The target is a DUF3024 domain-containing protein from Paenibacillus.

Target sequence: MDDFTKKRIQKIMDNYTQNAVPEHVKSQMKVNYKIRGNHVTLIEERQAFRSEQWVEMPVAQFRLDEKAWKIYWQDSKGRWHFIDDIEPNEDFETQLKIVDEGHNGMFWG

Starting nanobody binder, numbered sequentially along the chain: QVQLVESGGGLVRPGGSLRLSCAASGSTFGIRSMGWYRQAPGKQRELVARISSRGNIDYADSVKGRFTISRDNAKNAVYLQMNSLKPEDTAVYYCNAWKGVLTVKDYWGQGTQVTVSS

Here is the predicted structure of the unmutated complex.
Amino acid sequence: MDDFTKKRIQKIMDNYTQNAVPEHVKSQMKVNYKIRGNHVTLIEERQAFRSEQWVEMPVAQFRLDEKAWKIYWQDSKGRWHFIDDIEPNEDFETQLKIVDEGHNGMFWG
Amino acid sequence: QVQLVESGGGLVRPGGSLRLSCAASGSTFGIRSMGWYRQAPGKQRELVARISSRGNIDYADSVKGRFTISRDNAKNAVYLQMNSLKPEDTAVYYCNAWKGVLTVKDYWGQGTQVTVSS
């Protein structure tokens, strides 16, 4: 993606991940993101069993294809799959809201 | 719009047991964490136990080994099994659930009274 779009996505995702988890839950989980090319990966972090180390668990991946953002989920083998019943959308924040709400049960567990 | 209803509170002698239940209804898809908080008179509300949708569990130090939280995803319910109860456990116990940040995200029940007394 171009530098203007990347900076806009960075601003949106910085704000989202700073506020994604209520204060009283932050001991249990954190949210982060990574950008690679046209891919924005939303990541849940939780403490590993019997450890103070945080483990990263991918939640969703947003892929910019032409002018629309498509939403992908990751299977147990680490493979990403397009979600057919979620319409691609030019507005990234619309797609982020779909994943944030998790109303079809796919993302946050 | 998530509604939480607690049940299972009551009066019990020290050393006794109670099982609290919390049922969620309404727009329950995407609930990321559910748990129990308690508040005794004149004290701040404190965490007792919580469980994430991925099964990560966190307990207050004061209840470890005595309380067990569990979750029934099919019923959108959480349970708190409270064993070896002490007078210090006397409080109103509140169910909590949270989901996304970009919408209304943090829901609380009305509370259920637990009294541990001789």
């Amino acid at each position: 993606m171009d530098d203007f779009t990347k900076k806009r996505i960075q601003k949106i995702m910085d704000n989202y991940t700073q506020n994604a988890v209520p204060e009283h839950v932050k001991s249990q989980m954190k949210v982060n993101y990574k950008i690679r090319g046209n891919h924005v990966t939303l990541i849940e972090e939780r403490q590993a069993f019997r450890s103070e180390q945080w483990v990263e668990m991918p939640v969703a991946q947003f892929r910019l294809d032409e002018k629309a953002w498509k939403i992908y989920w990751q299977d147990s083998k680490g493979r990403w799959h397009f979600i057919d019943d979620i319409e691609p959308n030019e507005d990234f924040e619309t797609q982020l809201k779909i994943v944030d709400e998790g109303h079809n049960g796919m993302f946050w567990g | 719009q998530v509604q939480l209803v607690e049940s299972g509170g009551g009066l019990v002698r020290p050393g006794g047991s109670l099982r609290l239940s919390c049922a969620a209804s309404g727009s329950t898809f995407g609930i990321r964490s559910m748990g129990w908080y308690r508040q005794a008179p004149g004290k701040q509300r404190e965490l007792v136990a919580r469980i994430s949708s991925r099964g990560n569990i966190d307990y207050a130090d004061s209840v470890k080994g005595r309380f067990t939280i569990s979750r029934d995803n099919a019923k959108n319910a959480v349970y708190l099994q409270m064993n070896s109860l002490k007078p210090e456990d006397t409080a109103v116990y509140y169910c909590n659930a949270w989901k996304g940040v970009l919408t209304v995200k943090d829901y609380w029940g009305q509370g259920t009274q637990v009294t541990v007394s001789s």

Every structure and every effect on binding here is a computed prediction rather than a measurement.

## Round 1

Problem: Binder R50, in CDR2, grazes target H24, V25 and Q28. Binder L102, in CDR3, rests against target Y16, L96, K97 and D100, and its backbone hydrogen-bonds to that aspartate. Is R50->T + L102->R predicted to bind worse than the starting design?

Solution: Yes, worse, so the start remains the working design. No reliable pose emerges. A charged arginine may suit leucine's partly hydrophobic site poorly, but either mutation could be responsible.

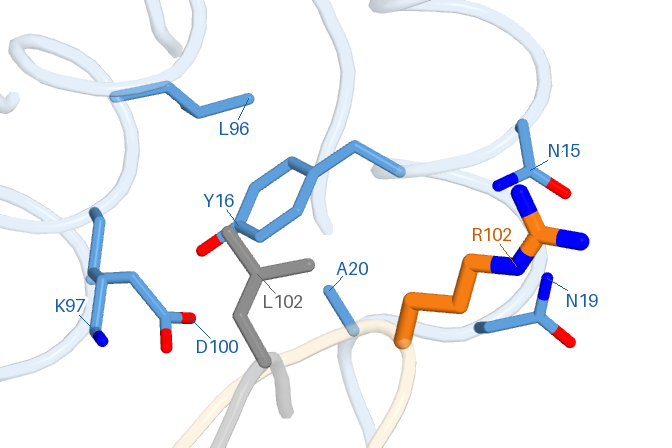
L102->R is overlaid on the earlier pose near target Y16, L96, K97 and D100, with the old side chain gray, the new one orange and target residues blue. Only one of the repeated predictions is pictured each time, with dashes for its possible hydrogen bonds; the text follows the consensus of the predictions, so the two can differ.

## Round 2

Problem: In the binder's CDR2, R50 brushes target H24, V25 and Q28, while S52 and D58 lightly touch target M29 and Q28, respectively. Does R50->H + S52->L + D58->Q improve predicted binding?

Solution: No, it is a regression. The variant cannot be placed with confidence, and such faint original contacts do not explain the loss.

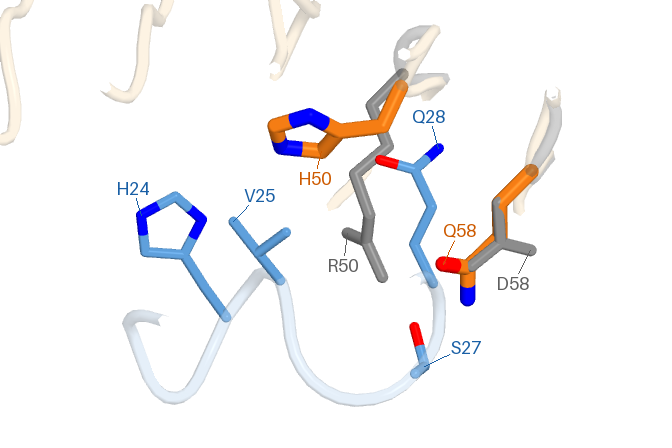
R50->H + D58->Q is overlaid on the earlier pose beside target H24, V25 and Q28.

## Round 3

Problem: Binder N56, in CDR2, just reaches target R46, and binder V104, in CDR3, has no steady partner. Weaker or stronger in prediction: the binder with N56->F + V104->A?

Solution: Stronger, and both mutations enter the working design. F56 lies against target R46 and M57, while A104 meets target P22. An aromatic ring offers a broad face to arginine and methionine side chains, which plausibly helps, although the two mutations share the credit.

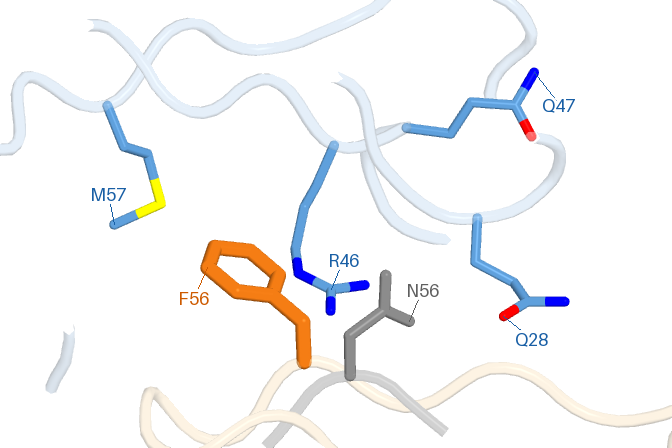
N56->F is shown with target Q28, R46 and M57.

## Round 4

Problem: Binder R32, in CDR1, forms a salt bridge with target D100, hydrogen-bonds to its backbone and to target Y16, and leans on target W108. Binder R54, in CDR2, touches target M57 and hydrogen-bonds to the backbone of target P58. Is R32->Y + R54->N expected to bind worse?

Solution: Yes, far worse, with no dependable pose. Two positive charges disappear together. Tyrosine cannot reproduce the salt bridge of binder R32, which is one likely cost.

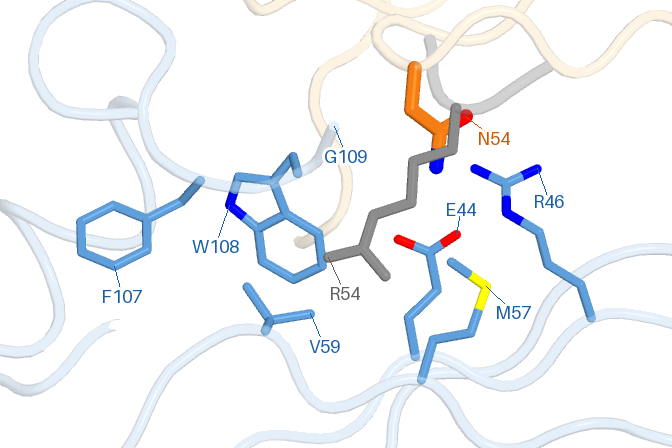
R54->N is shown near target E44, M57 and W108.

## Round 5

Problem: Binder R32 engages target Y16, D100 and W108, and binder A104 sits against target P22. May I ask whether R32->E + A104->F is bad news for predicted binding?

Solution: Yes, very bad news, and the binder's placement becomes uncertain. Glutamate probably turns attraction to target D100 into repulsion, and phenylalanine may be too bulky beside target P22.

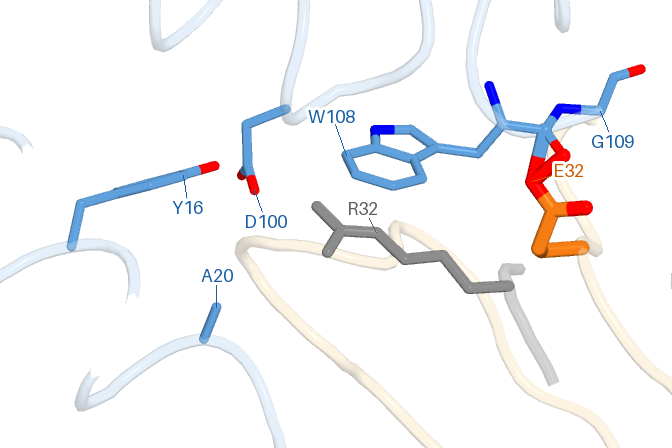
R32->E is shown with target Y16, D100 and W108.

## Round 6

Problem: Binder S33 in CDR1 and T103 in CDR3 currently make no steady contacts, while binder G100, also in CDR3, skims target D100 and E101. Would dropping S33->A + G100->T + T103->V mean missing a better predicted binder?

Solution: Yes, it is predicted to bind far better, and all three mutations join the working design. T100 nestles against target A20 and hydrogen-bonds to its backbone, V103 meets target N19, and A33 has no steady partner. Binder D58 also gains a salt bridge to target R46, while binder F29, R32 and W98 lose their respective contacts with target N104, Y16 and M29. Replacing flexible glycine may steady CDR3 while adding an attachment point, though no mutation is tested alone.

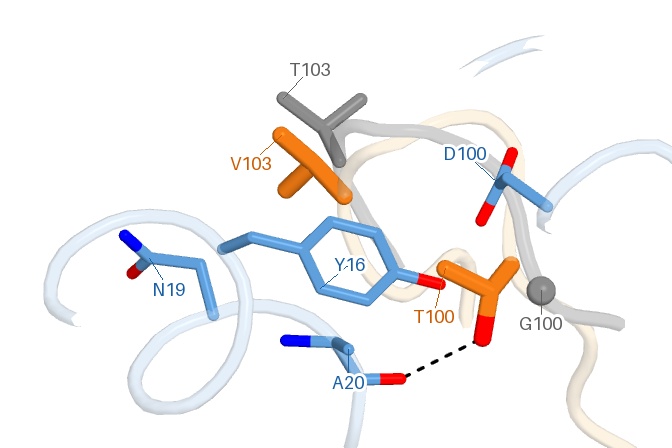
G100->T + T103->V is shown beside target Y16, N19 and A20.

## Round 7

Problem: In the binder's CDR3, W98 covers target V21, P22 and V25, T100 bonds to target A20, and L102 lies against target Y16 and D100. Is W98->I + T100->N + L102->I predicted to bind worse than the working design?

Solution: Yes, far worse, and no trustworthy pose results. Isoleucine probably covers the hydrophobic patch less fully than tryptophan, and the other two changes in shape may disturb the loop.

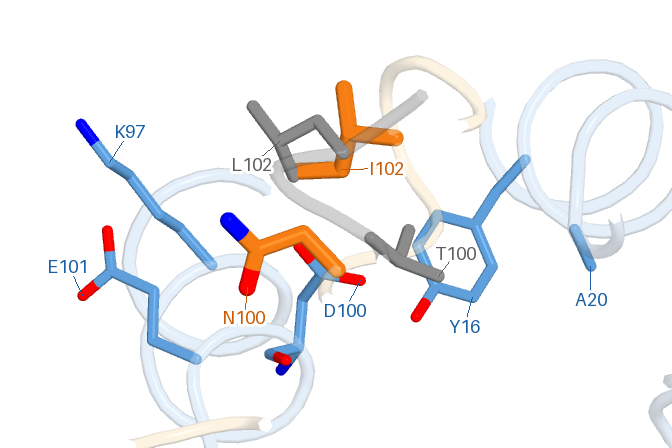
T100->N + L102->I is shown near target Y16, A20 and D100.

## Round 8

Problem: Binder R50 now touches target V25 and hydrogen-bonds to target Q28. Binder S53, in CDR2, and T100 hydrogen-bond to the target backbone at W108 and A20, respectively. Does R50->K + S53->T + T100->V improve computed binding?

Solution: No, it is a large regression, with the pose unresolved. The swaps look conservative, yet valine lacks threonine's hydroxyl and lysine lacks arginine's flat, hydrogen-bonding head. Either loss could matter.

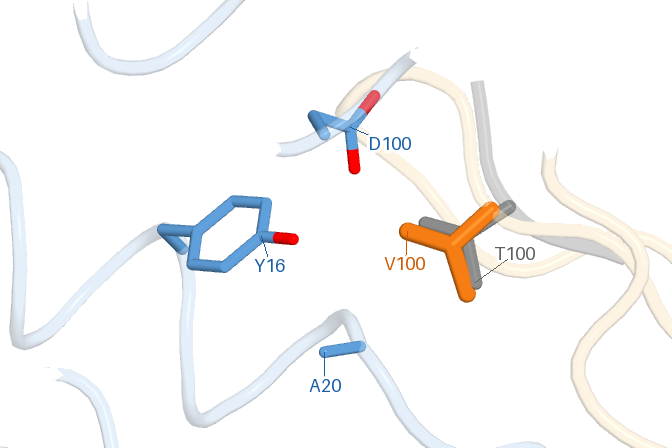
T100->V is shown with target Y16, A20 and D100.

## Round 9

Problem: Binder R32 pairs with target D100 and rests on target W108, while binder L102 contacts target Y16 and D100. Is predicted binding weaker or stronger with R32->I + L102->F?

Solution: Much weaker, and there is no reliable pose to inspect. Isoleucine cannot form the salt bridge, and a rigid ring may fit leucine's space poorly, so both grips around target D100 may suffer.

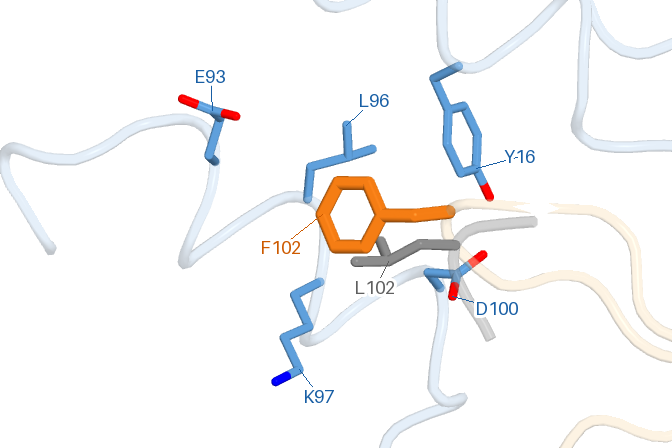
L102->F is shown among target Y16, L96, K97 and D100.

## Round 10

Problem: Binder D58 touches target Q28 and forms a salt bridge with target R46. Binder T100 bonds to target A20, and binder L102 meets target Y16 and D100. Is D58->P + T100->L + L102->Q expected to bind worse?

Solution: Yes, far worse, without a convincing pose. The mutations remove a charge, remove a hydroxyl and make a hydrophobic side chain polar, and proline may also strain the backbone. Their effects cannot be separated.

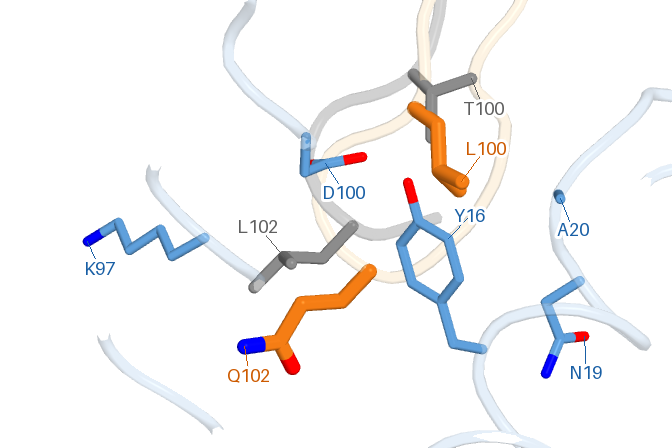
T100->L + L102->Q is shown near target Y16, A20 and D100.

## Round 11

Problem: Binder F29, in CDR1, grazes target E101. Binder R32 holds target D100 and W108, and binder L102 contacts target Y16 and D100. Is F29->V + R32->K + L102->F bad news for modelled binding?

Solution: Yes, very bad news. V29 still grazes target E101 and K32 keeps arginine's contacts, but F102 trades leucine's contacts, including the backbone hydrogen bond, for target L96. Elsewhere, binder R54 leaves target E44 for F107 and G109, binder F56 gains target G109, and binder D58 and W98 lose target Q28 and V21, respectively. The mutations may shift the whole interface, so one preserved salt bridge is not enough.

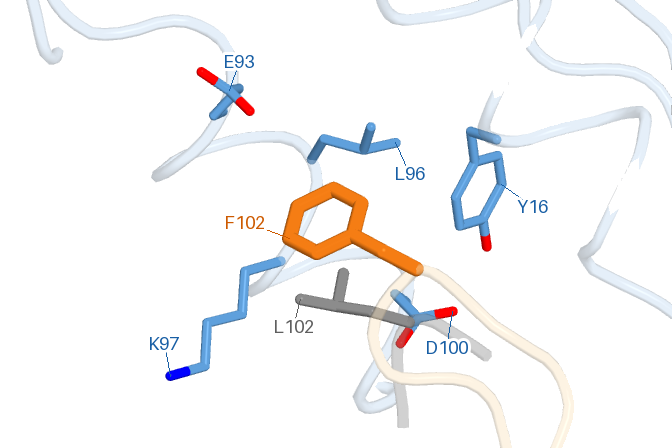
L102->F is shown beside target Y16, L96 and D100.

## Round 12

Problem: Binder R54 now forms a salt bridge with target E44 and lies on target W108, while binder L102 meets target Y16 and D100. If we drop R54->Y + L102->I, do we miss a better predicted binder?

Solution: No, predicted binding declines sharply and the pose is uncertain. Tyrosine may be awkwardly bulky near target E44, and isoleucine, which branches closer to the backbone than leucine, may fit poorly beside target Y16.

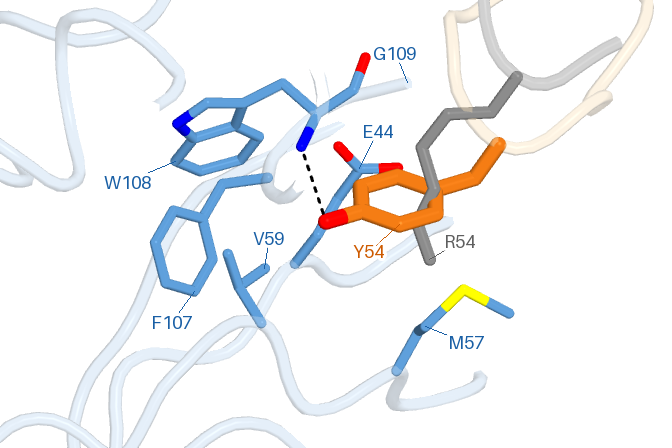
R54->Y is shown with target E44, F107 and W108.

## Round 13

Problem: Binder F56 covers target R46 and M57. In the binder's CDR3, N96 brushes target H24 and L102 contacts target Y16 and D100. Is F56->L + N96->A + L102->R predicted to bind worse than the working design?

Solution: Yes, far worse, with no secure placement. As in round 1, arginine at binder position 102 accompanies a decline, although losing the aromatic face of binder F56 could also contribute.

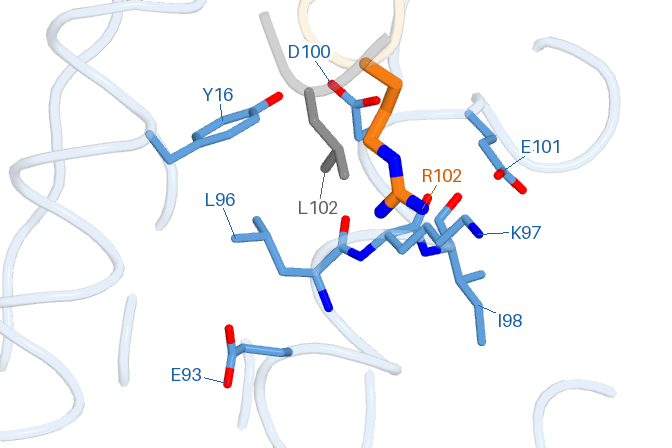
L102->R is overlaid on the earlier pose near target Y16, L96, K97 and D100.

## Round 14

Problem: Binder R32 and D58 form salt bridges with target D100 and R46, and touch target W108 and Q28, respectively. Does R32->H + D58->S represent an improvement in predicted binding?

Solution: No, a large regression, and the pose is unreliable. Histidine is shorter than arginine and mostly neutral, and serine is uncharged, so both salt bridges are probably lost.

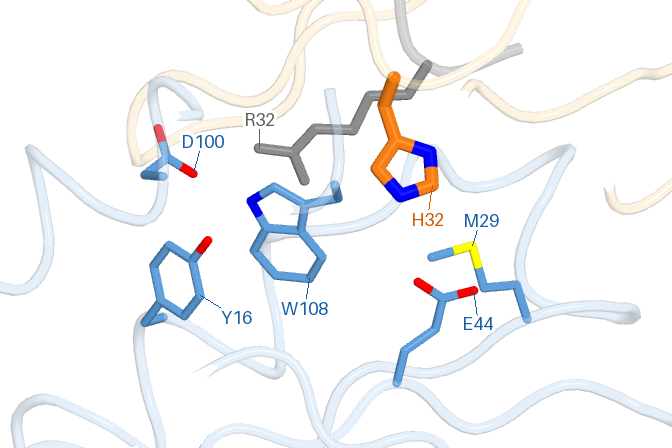
R32->H is shown near target Y16, D100 and W108.

## Round 15

Problem: Binder S53 bonds to the backbone of target W108, and binder R54 engages target E44 and W108. Binder D106, in CDR3, touches target P22 and H24 and hydrogen-bonds to the latter. Weaker or stronger in prediction: S53->T + R54->N + D106->E?

Solution: Neither, so the working design stays as it is. T53 and E106 keep their predecessors' contacts, while N54 hydrogen-bonds to target E44 and, backbone to backbone, to target W108. Binder F29, S52 and A104 gain contacts with target E101, R46 and A20, respectively, and the binder's own W108 loses target H24. Preserved and substitute hydrogen bonds may offset the missing salt bridge. In hindsight, S53->T and R54->N look less likely to explain the declines in rounds 8 and 4.

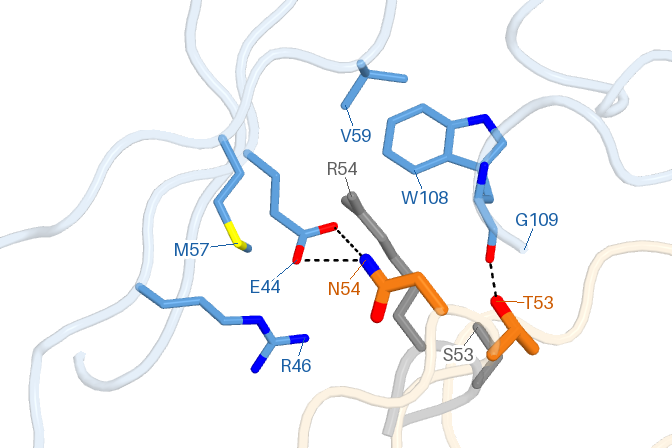
S53->T + R54->N is shown with target E44, R46 and W108.

## Round 16

Problem: Binder R32 holds target D100 and W108, and binder F56 lies across target R46 and M57. Is R32->I + F56->I expected to bind worse?

Solution: Yes, far worse, and no clear pose emerges. Isoleucine supplies neither a charge nor a flat ring, which suggests that hydrophobicity alone is inadequate at one or both sites.

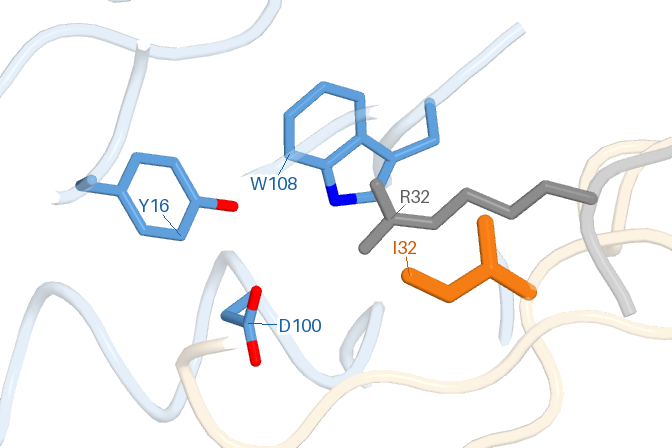
R32->I is shown beside target Y16, D100 and W108.

## Round 17

Problem: Binder T100 hydrogen-bonds to the backbone of target A20, while binder D106 bonds to target H24 and touches target P22. May I ask whether T100->H + D106->L is bad news for computed binding?

Solution: Yes, very bad news, with the pose left in doubt. Leucine's side chain cannot hydrogen-bond to target H24, and histidine may be too large to sit so near the target backbone.

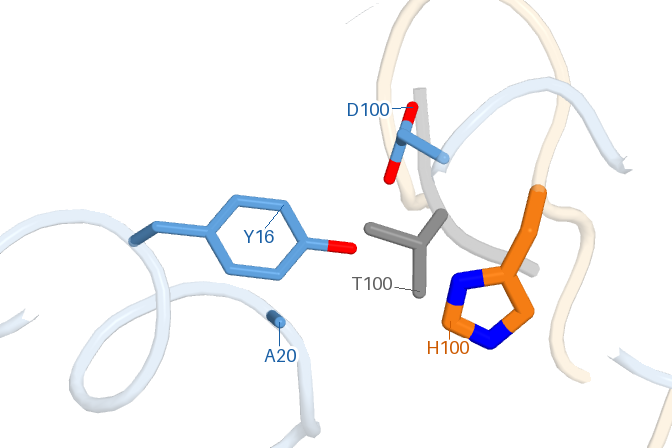
T100->H is overlaid on the earlier pose near target Y16, A20 and D100.

## Round 18

Problem: Binder V101, in CDR3, only skims target D100. Binder L102 rests on target Y16 and D100, with a backbone hydrogen bond to the latter. Would discarding V101->I + L102->Y mean missing a better predicted binder?

Solution: No, predicted binding declines. I101 remains marginal, and Y102 keeps target Y16 and the backbone bond but exchanges packing against target D100 for L96. Binder W98 regains target M29. The larger ring may fit less snugly, but these contacts do not clearly explain the decline.

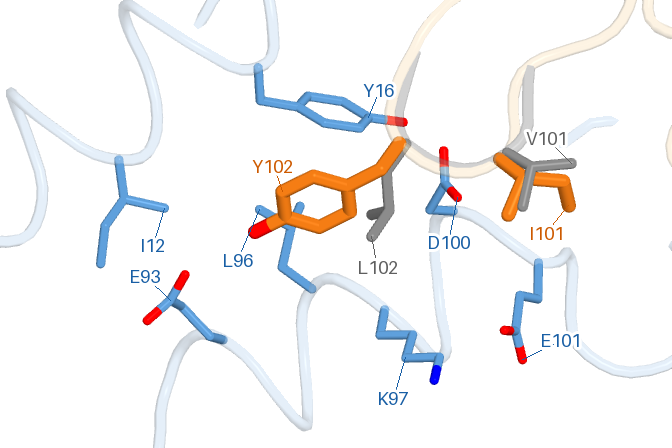
V101->I + L102->Y is shown among target Y16, L96, K97 and D100.

## Round 19

Problem: Binder F29 grazes target E101. Binder A104 touches target V21 and P22 and shares a backbone-to-backbone hydrogen bond with target N19. Is F29->S + A104->V predicted to bind worse than the working design?

Solution: No, better, and both mutations are kept. S29 has no steady target contact, and V104 retains alanine's partners. Binder R32 recovers its hydrogen bond to target Y16, while binder D106 stops packing against target H24 but still bonds to it. Valine may fill the space beside target V21 and P22 better, or serine may let CDR1 settle. Since this restores the original valine, round 3's gain may owe more to N56->F.

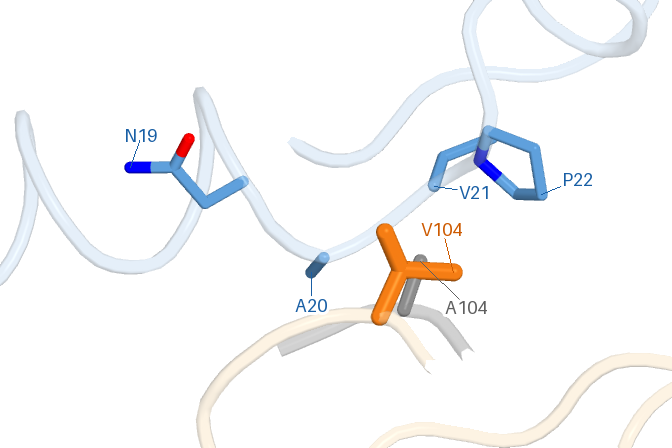
A104->V is shown with target N19, A20, V21 and P22.

## What the predictions favor

The design from round 19 is the best overall and is predicted to bind far better than the start. It carries F29->S + S33->A + N56->F + G100->T + T103->V, and its interface is modelled with confidence.

Final sequence: QVQLVESGGGLVRPGGSLRLSCAASGSTSGIRAMGWYRQAPGKQRELVARISSRGFIDYADSVKGRFTISRDNAKNAVYLQMNSLKPEDTAVYYCNAWKTVLVVKDYWGQGTQVTVSS

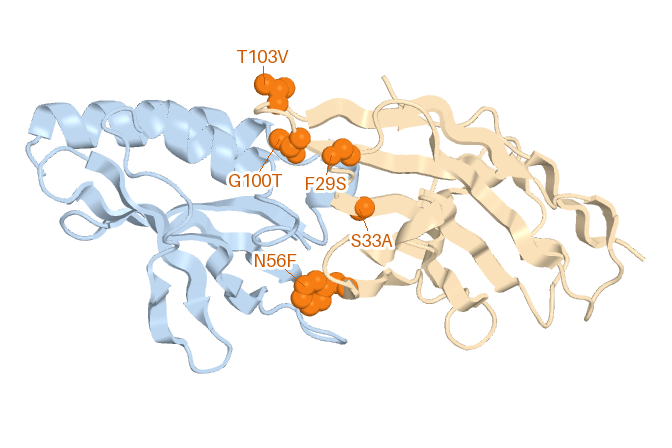
The whole final complex is shown with the target pale blue, the binder pale orange and the side chains that differ from the start as orange spheres.

Because mutations always come in groups, preferences at single positions are inferences. Around target Y16, D100 and W108, the predictions favor arginine at binder position 32, combining charge, hydrogen bonding and packing, and leucine at 102. Every variant replacing either has weaker predicted binding, even with substitutes as similar as lysine and isoleucine.

Along target N19 to V25, they favor hydrophobic cover edged with hydrogen bonds. Binder W98 and V104 cover target V21 and P22, and the small, hydroxyl-bearing binder T100 reaches the backbone of target A20. Target H24 is held by the binder's framework aromatics Y37 and W108, neither varied here, and by an acidic residue at binder position 106.

In the binder's CDR2, they favor aromatic F56 against target R46 and M57, acidic D58 opposite target R46, and R50 reaching target V25 and Q28. Binder positions 53 and 54 tolerate polar substitutes that keep hydrogen bonds to target W108 and E44.

The predicted gains all come from changing positions with little or no target contact, or from preserving a position's existing contacts. The predictions argue against removing or reversing the paired charges at binder positions 32 and 58, replacing the rings at 56 and 98 with aliphatic side chains, giving up threonine at 100, and putting charged, polar, aromatic or differently branched residues at 102.